# Substitutions in a minibinder against Flavonifractor GrdX

The target is the GrdX protein from Flavonifractor.

Target sequence: MGYTVVTNNVLCRDRFQGEYDVVYNEDWSYLDVLYQVRDLVQKGAILITHPMAGSLKPNQTPFRSVVIGTFTMEDKEPWEDIMLMENSIESCQKFLRGRPLPDYAENIKKDFRTLDLSFIEGAMARAFRCPGITE

Starting binder: SLEEEEEAELEAAFDELFEAADDPEALDLLKIYRRVALPFFKHYLSDDDPDDDPPEIEDLLESAFDVARHIARFPLDQSR

Structure prediction before any mutation:
Amino acid sequence: MGYTVVTNNVLCRDRFQGEYDVVYNEDWSYLDVLYQVRDLVQKGAILITHPMAGSLKPNQTPFRSVVIGTFTMEDKEPWEDIMLMENSIESCQKFLRGRPLPDYAENIKKDFRTLDLSFIEGAMARAFRCPGITE
Amino acid sequence: SLEEEEEAELEAAFDELFEAADDPEALDLLKIYRRVALPFFKHYLSDDDPDDDPPEIEDLLESAFDVARHIARFPLDQSR
Repeated sequence: MGYTVVTNNVLCRDRFQGEYDVVYNEDWSYLDVLYQVRDLVQKGAILITHPMAGSLKPNQTPFRSVVIGTFTMEDKEPWEDIMLMENSIESCQKFLRGRPLPDYAENIKKDFRTLDLSFIEGAMARAFRCPGITE
Repeated sequence: SLEEEEEAELEAAFDELFEAADDPEALDLLKIYRRVALPFFKHYLSDDDPDDDPPEIEDLLESAFDVARHIARFPLDQSR
């Protein structure tokens, strides 16, 4: 039974490597992370955390982390996660059309990485208490 | 300038939010959010692109509240 963290955030790679599978690329944009998750969901992965819930908006933060499962859950319809990823990608693109992501200095990016890690840790803790509910 | 007035308004709004926060862990995360929110806000204050209006201060504060509420390792703020 496997959990996979899909992320462009090095803090999440370092935090979860060794406990879970990690798919990481520092050069991915937020949108690239969503594309990776979508492709895995189309191949049968299930969403453990919500691809956009509780995160900073895609035009505010360069970082995103999403947890997926590579196991079967009885109460999840496959189309639910597929549609959630399509809606999330569309929403992400809408935010970026409205306001492009600023080109932040590295010290600001470090703070965004910290926020992303803190959010995904909380989302994972909630998801593990209530399996089958997307966080 | 108008830009300085907008920045001061945002900082005053964060001061009010921080005074309402009771949880030290939530406060620490809110301080980090404030550090990233100011550069984001300032970027759009100085942007010449007419399609890139600055974000509303109320929206930035709502995002800060959502960040604190979605992090499971400290209590959610019930006063929203």

All structures here, and all verdicts on whether a substitution helps, harms or leaves binding unchanged, are computed rather than measured.

## F40Y+Y44W+F74M

On the starting binder, F40Y+Y44W+F74M is predicted to strengthen binding and becomes the baseline. In binder helix 2, Y40 keeps the phenylalanine's contacts with target Q60 and P102 but trades N59 for Y104. The larger W44 still lies against target R99 and P100, without the tyrosine's hydrogen bond to the P100 backbone. Binder loop residue M74 grazes target R126, where F74 had no lasting partner. The binder also shifts, and no single substitution can take the credit.

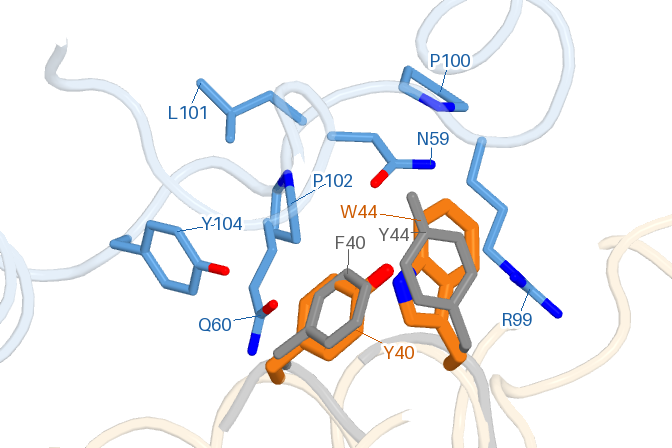
F40Y and Y44W near target N59, Q60, R99, P100, P102 and Y104, with old side chains gray, new ones orange and target residues blue. Each close-up shows one of several predicted models, with close polar atoms joined by dashes; the description keeps to bonds found in a majority of the models.

## I32V+D48E+H70F

Computed binding goes down with I32V+D48E+H70F, so the baseline stays. The shorter V32 in helix 2 keeps target D111 and L115 but loses T114, while binder loop position 48 remains out of contact. In helix 3, F70 adds target G54 to the histidine's contact with F119. The binder moves, bringing its D52 to target R99 and its D66 to target S55, but these additions evidently do not compensate.

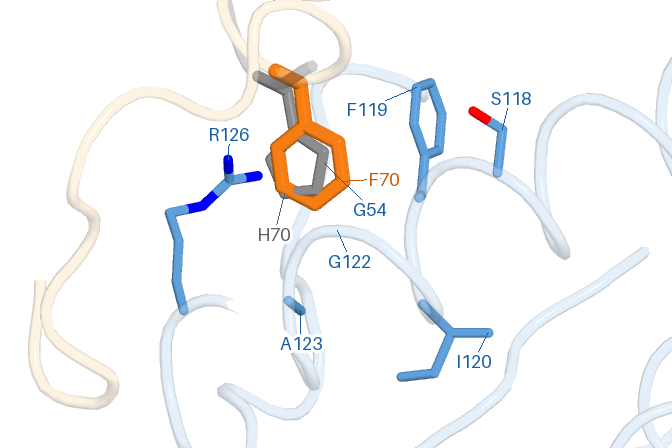
H70F with target G54, S118, F119 and G122.

## Q78M

Alone, Q78M has a negative predicted effect and is set aside. Neither glutamine nor methionine makes lasting contact with the target from this position in the binder's terminal loop. The binder sits differently, but the local contacts do not explain the loss.

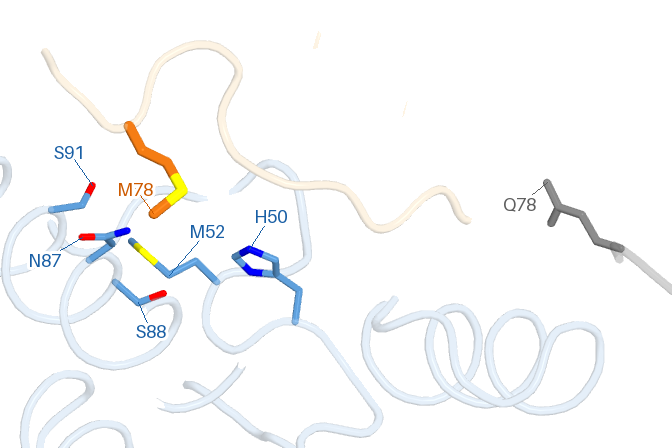
Q78M with target H50, M52, N87, S88 and S91, the old binder overlaid on the new pose.

## I32V+S63D+Q78M

The I32V+S63D+Q78M mutant is a poorer predicted binder than the baseline. In helix 3, S63 only brushes target K57 and Q60, whereas D63 rests against target G54 and S55 and hydrogen-bonds to that serine's side chain and backbone. Binder V32 again loses target T114, and binder M78 finds no partner.

As the binder shifts, its Y33 gains a hydrogen bond to target S55 and its H70 reaches target G122. However, its V36 and P39 leave target I108, and its Y40 leaves target P102. The new polar bonds may come at the expense of helix 2 packing.

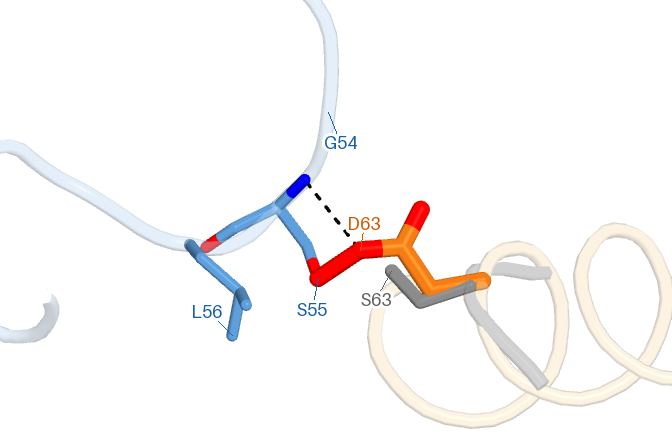
S63D with target G54, S55 and L56, the old binder overlaid on the new pose.

## I32V

By itself, I32V is predicted to weaken binding and is not kept. Valine touches target D111, T114 and L115, just as isoleucine does. With the partners unchanged, a plausible reading is that isoleucine's extra carbon fills the space against this target helix more snugly.

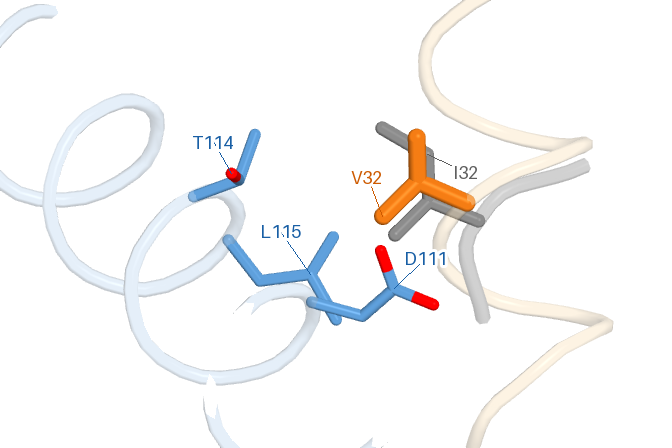
I32V against target D111, T114 and L115.

## V36N

With V36N, the modelled interface deteriorates sharply. In the baseline, this helix 2 valine nestles among target I108, D111 and F112, while the mutant cannot be placed reliably on the target. Asparagine is similar in size, so the likely problem is burying a polar amide beside hydrophobic side chains that cannot hydrogen-bond to it. The baseline keeps valine.

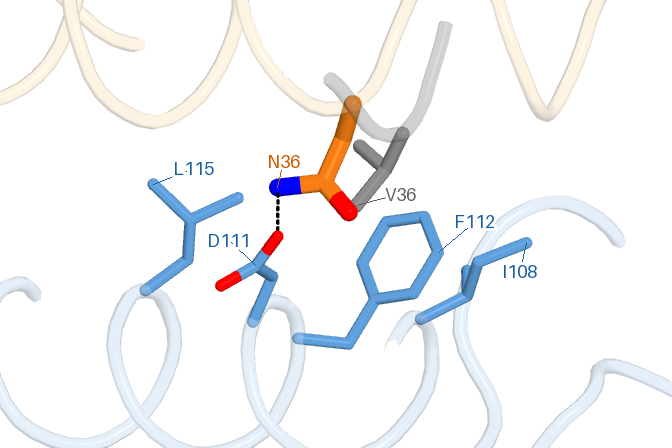
V36N with target I108, D111, F112 and L115.

## D48E

The predicted effect of D48E is negative, and aspartate stays. The substitution lengthens a binder loop side chain by one methylene and preserves its charge. Neither version engages the target steadily, so the contacts offer no explanation.

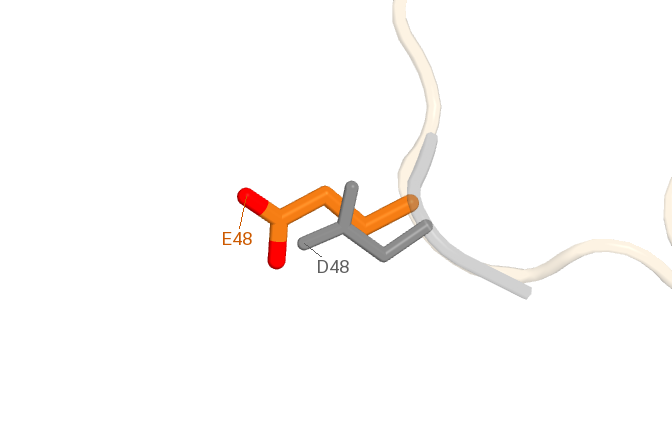
D48E, with no target residue near enough to be drawn.

## V36A

V36A lowers computed binding, leaving the baseline as it is. Alanine retains target F112 but no longer reaches I108 or D111, which probably accounts for the loss. Elsewhere, binder S63 and D66 gain hydrogen bonds to target S55, without making up the difference. The penalty is milder than with asparagine, suggesting that this site copes better with a smaller nonpolar group than with a polar one.

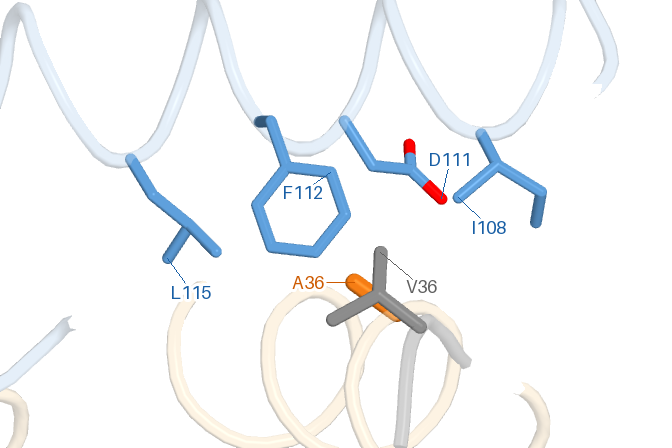
V36A with target I108, D111, F112 and L115.

## V67T+D77E+Q78M

Together, V67T+D77E+Q78M are predicted to weaken binding and are dropped. In helix 3, V67 lies against target F119; T67 instead meets target S55 and L56, hydrogen-bonding to the S55 backbone. Previously unengaged binder loop positions now reach the target, with E77 skimming target R126 and R129 and M78 resting on target G122. Giving up nonpolar contact with the F119 ring may outweigh these gains, although the threonine is not tested alone.

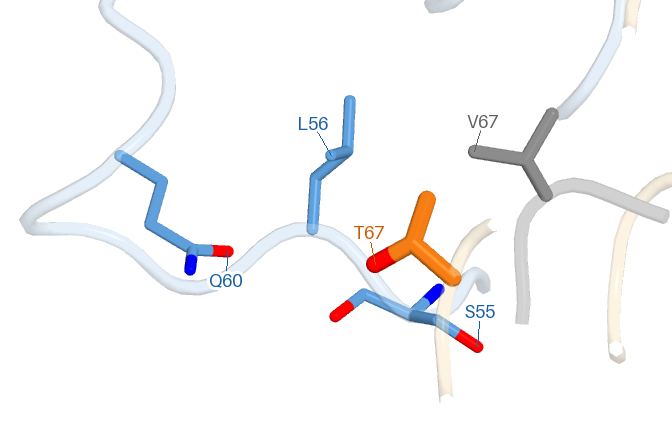
V67T with target S55, L56 and Q60, the old binder overlaid on the new pose.

## H43F+P55E+I71F

The modelled interface deteriorates with H43F+P55E+I71F, and the baseline holds. In helix 2, F43 touches target P102 as histidine does. Replacing binder loop residue P55 removes its contact with target R99, which forms a salt bridge with binder E56 instead. In helix 3, the bulkier F71 keeps target F119 but swaps S118 for L115. Binder P39 also loses target I108, and binder W44 loses target P100, so the cost may be spread over several sites.

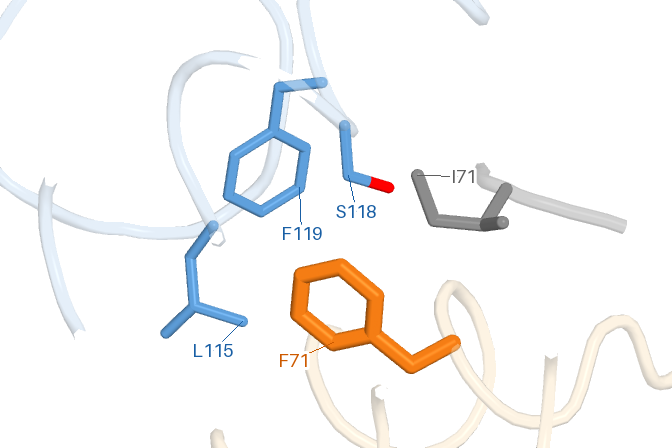
I71F with target L115, S118 and F119, the old binder overlaid on the new pose.

## Y40Q

Y40Q gives a better predicted binder and is carried into the baseline. Glutamine keeps the tyrosine's contacts with target P102 and Y104 and gives up Q60. The binder resettles: its P75 meets target G122 and A125, and the backbone of its D66 hydrogen-bonds to target S55. Meanwhile, binder P39, H43 and W44 lose target I108, P102 and P100, respectively. The slimmer, flexible side chain may permit a better overall fit than the rigid ring does.

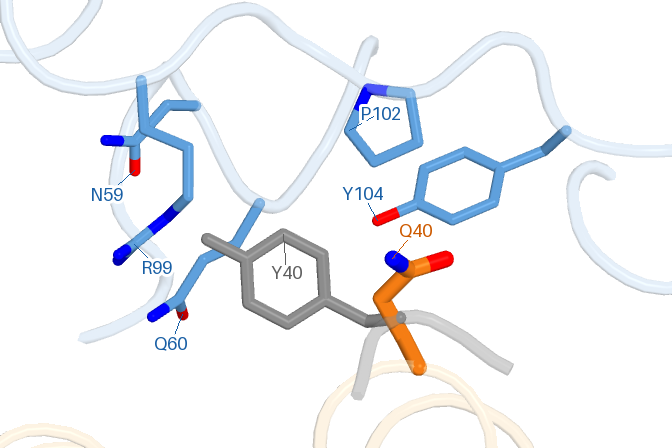
Y40Q with target N59, Q60, R99, P102 and Y104.

## E3A+V36A+Q78M

Computed binding goes up with E3A+V36A+Q78M, which becomes the baseline. Position 3, in binder helix 1, has no lasting target contact before or after. Binder A36 again keeps target F112 while losing I108 and D111. Binder M78 now lies on target A125, a suitable nonpolar partner that the glutamine did not engage.

V36A and Q78M are each unfavorable alone on the earlier baseline. The seating that comes with Q40 may change their value, but their effects cannot be separated from each other or from E3A.

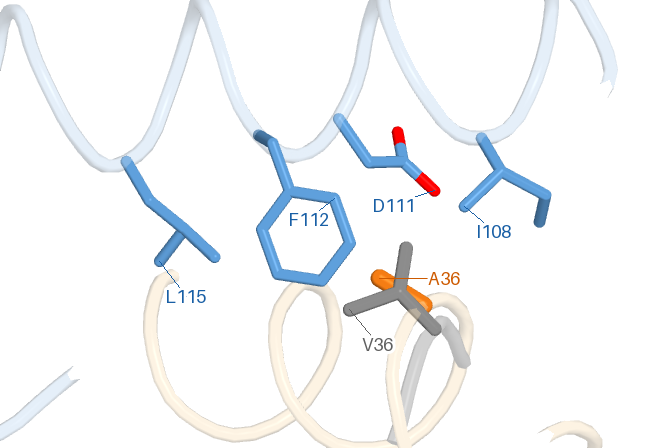
V36A beside target I108, D111, F112 and L115.

## I32V+Q40Y+R80Q

I32V+Q40Y+R80Q has a strongly negative predicted effect and is not adopted. Binder V32 keeps target D111 and L115, and the binder's terminal residue 80 stays unengaged. Y40 regains target Q60 alongside P102 and Y104, and the binder moves. Its P39 and H43 return to target I108 and P102, and its Y33 hydrogen-bonds to target Q60. In exchange, its F41 and W44 lose target Q60, with W44 also leaving P102. The result agrees with the single mutants that favor isoleucine at 32 and glutamine at 40.

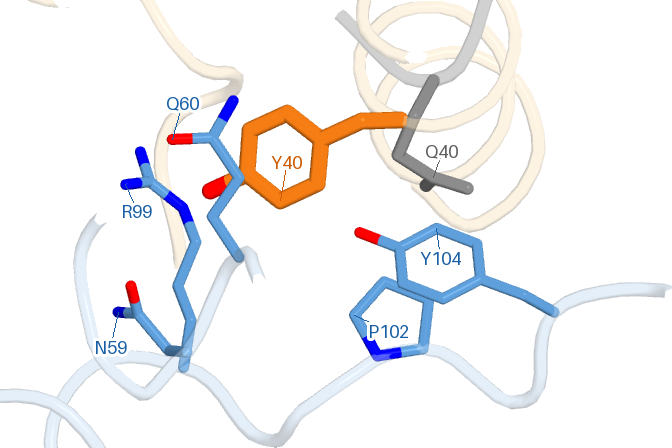
Q40Y with target N59, Q60, R99, P102 and Y104.

## L60Q

The binder substitution L60Q is predicted to weaken binding greatly, so leucine stays. This helix 3 residue has no persistent target contact in the baseline, yet the mutant yields no dependable model of the complex. Interface contacts do not explain this. The leucine may support the binder's own fold, a role that polar glutamine would fill poorly.

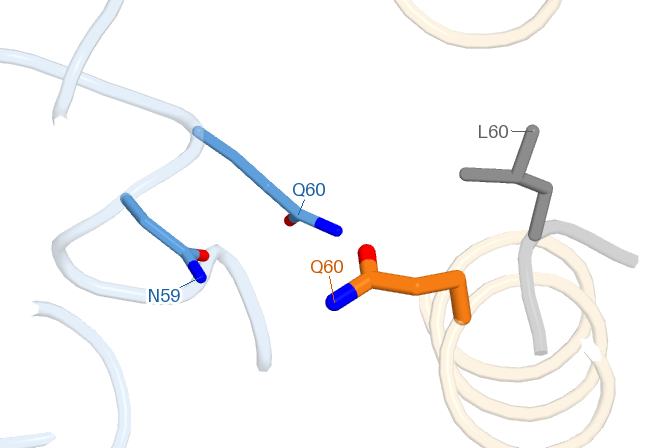
Binder L60Q near target N59 and Q60.

## L29E+I71A+P75R

Computed binding falls steeply with L29E+I71A+P75R, and the mutant is discarded. In the baseline, L29 in helix 2 covers target L115 and S118, I71 in helix 3 meets target F119, and loop residue P75 sits on target G122 and R126. The mutant has no clear bound arrangement. Putting a charge beside L115, shrinking the partner of F119 and crowding G122 with arginine could each contribute.

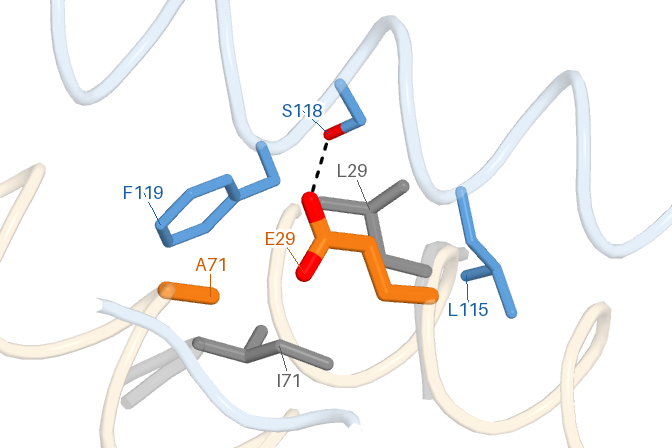
L29E and I71A with target L115, S118 and F119.

## L29V+I32N+P55K

The L29V+I32N+P55K mutant is a far poorer predicted binder, and the baseline stands. Binder L29 and I32 normally share target L115, also touching S118 and D111 respectively, while binder P55 lies against target R99. The mutant's placement is too uncertain to assign contacts. Shorter or more polar side chains would cover L115 less well, and lysine could repel R99, but the individual costs are unknown.

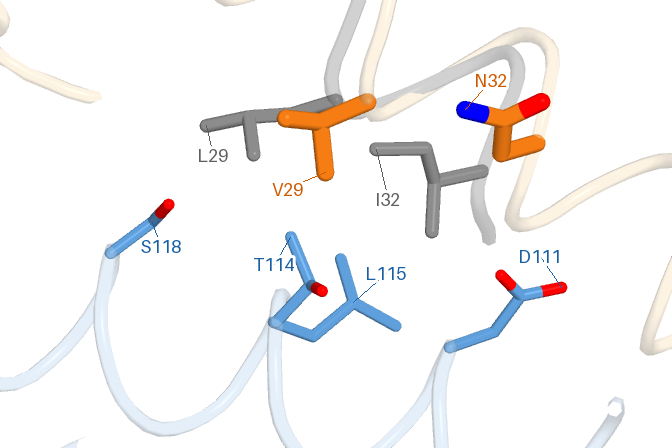
I32N and L29V with target D111, T114, L115 and S118, the mutant overlaid on the earlier design's pose.

## A36G+M74F+D77N

With A36G+M74F+D77N, the modelled interface deteriorates severely, and none of the substitutions is retained. In the baseline, binder A36 touches target F112, binder M74 lies on target S118 and F119, and binder D77 has no regular partner. No convincing complex emerges for the mutant. Glycine removes the methyl group facing F112 and may loosen helix 2, while a rigid phenylalanine may not fit where flexible methionine does.

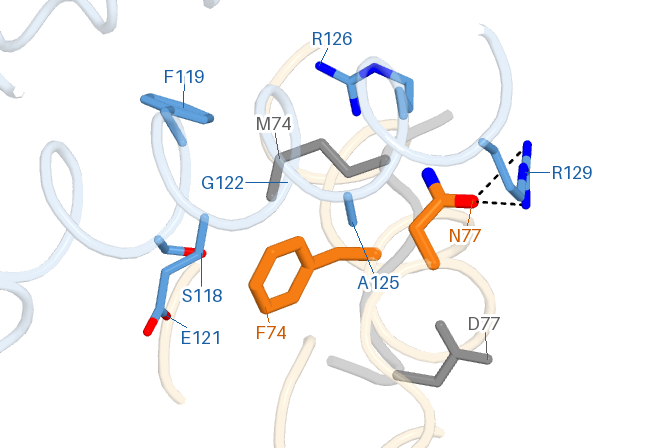
M74F and D77N with target S118, F119, G122, A125 and R126.

## A36W+P54D+H70R

The predicted effect of A36W+P54D+H70R is strongly negative, leaving the baseline unchanged. Before substitution, binder A36 meets target F112, binder loop residue P54 just reaches target R99, and binder H70 rests against target G54 and F119. Afterwards the binder has no well-defined position. Tryptophan is probably too large for the alanine's space, although losing a loop-stiffening proline or placing a charge beside F119 may also matter.

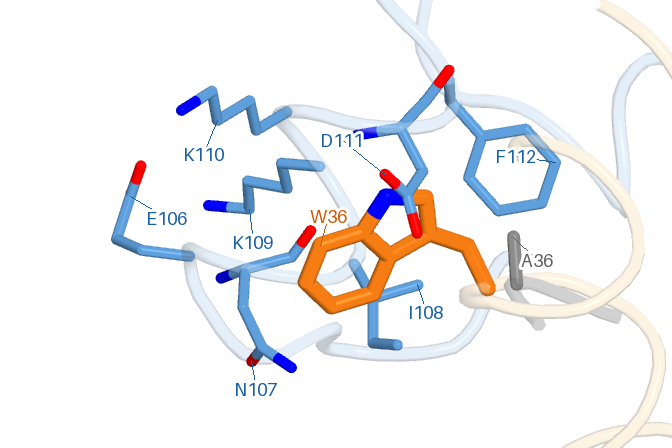
A36W with target I108, D111 and F112, the mutant overlaid on the earlier design's pose.

## Final design: E3A+V36A+F40Q+Y44W+F74M+Q78M

The best design overall is the baseline reached through F40Y+Y44W+F74M, then Y40Q, then E3A+V36A+Q78M. It is a far better predicted binder than the start, and its interface is modelled with confidence.

Final binder: SLAEEEEAELEAAFDELFEAADDPEALDLLKIYRRAALPQFKHWLSDDDPDDDPPEIEDLLESAFDVARHIARMPLDMSR

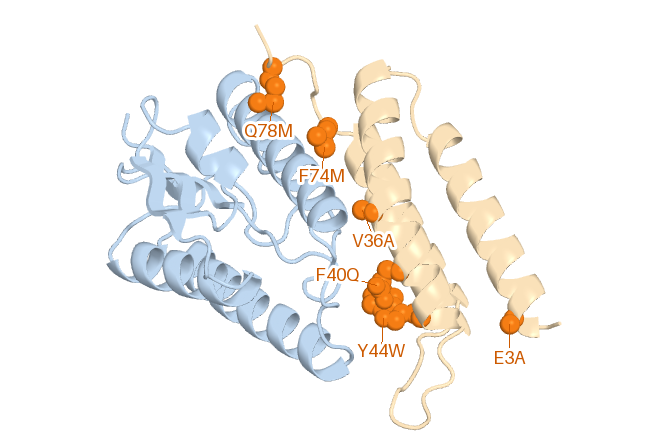
The final complex, with the target pale blue, the binder pale orange and side chains that differ from the start as orange spheres.

## What GrdX wants from a binder

The predictions favor nonpolar coverage of the target helix bearing F112, L115 and F119. Binder L29, I32 and Y33 surround target L115, with isoleucine preferred to valine at 32, and binder R35 forms a salt bridge with target D111. Binder position 36, facing F112, suits a small nonpolar residue, valine or alanine depending on the rest of the design. Binder H70, I71 and M74 cover target F119, and binder P75 and M78 extend the interface to target G122, A125 and R126.

Along the target's loops, the models prefer glutamine to tyrosine at binder position 40, beside target P102 and Y104. The binder's aromatic F41 and W44 and its hydrogen-bonding S63 meet target Q60. Its W44, P55 and D53 backbone hold target R99, and its V67 lies on target S55 and L56. Many of these positions are never varied alone, so their ideal side chains remain uncertain.

The clearest things to avoid are asparagine at binder position 36 and glutamine in place of binder L60, even though that leucine makes no lasting target contact. Charged or polar residues at 29 and 32, and glycine or tryptophan at 36, are also suspect, though seen only in combinations. Extra hydrogen bonds to target S55 do not by themselves ensure better predicted binding, particularly when nonpolar contact is lost elsewhere.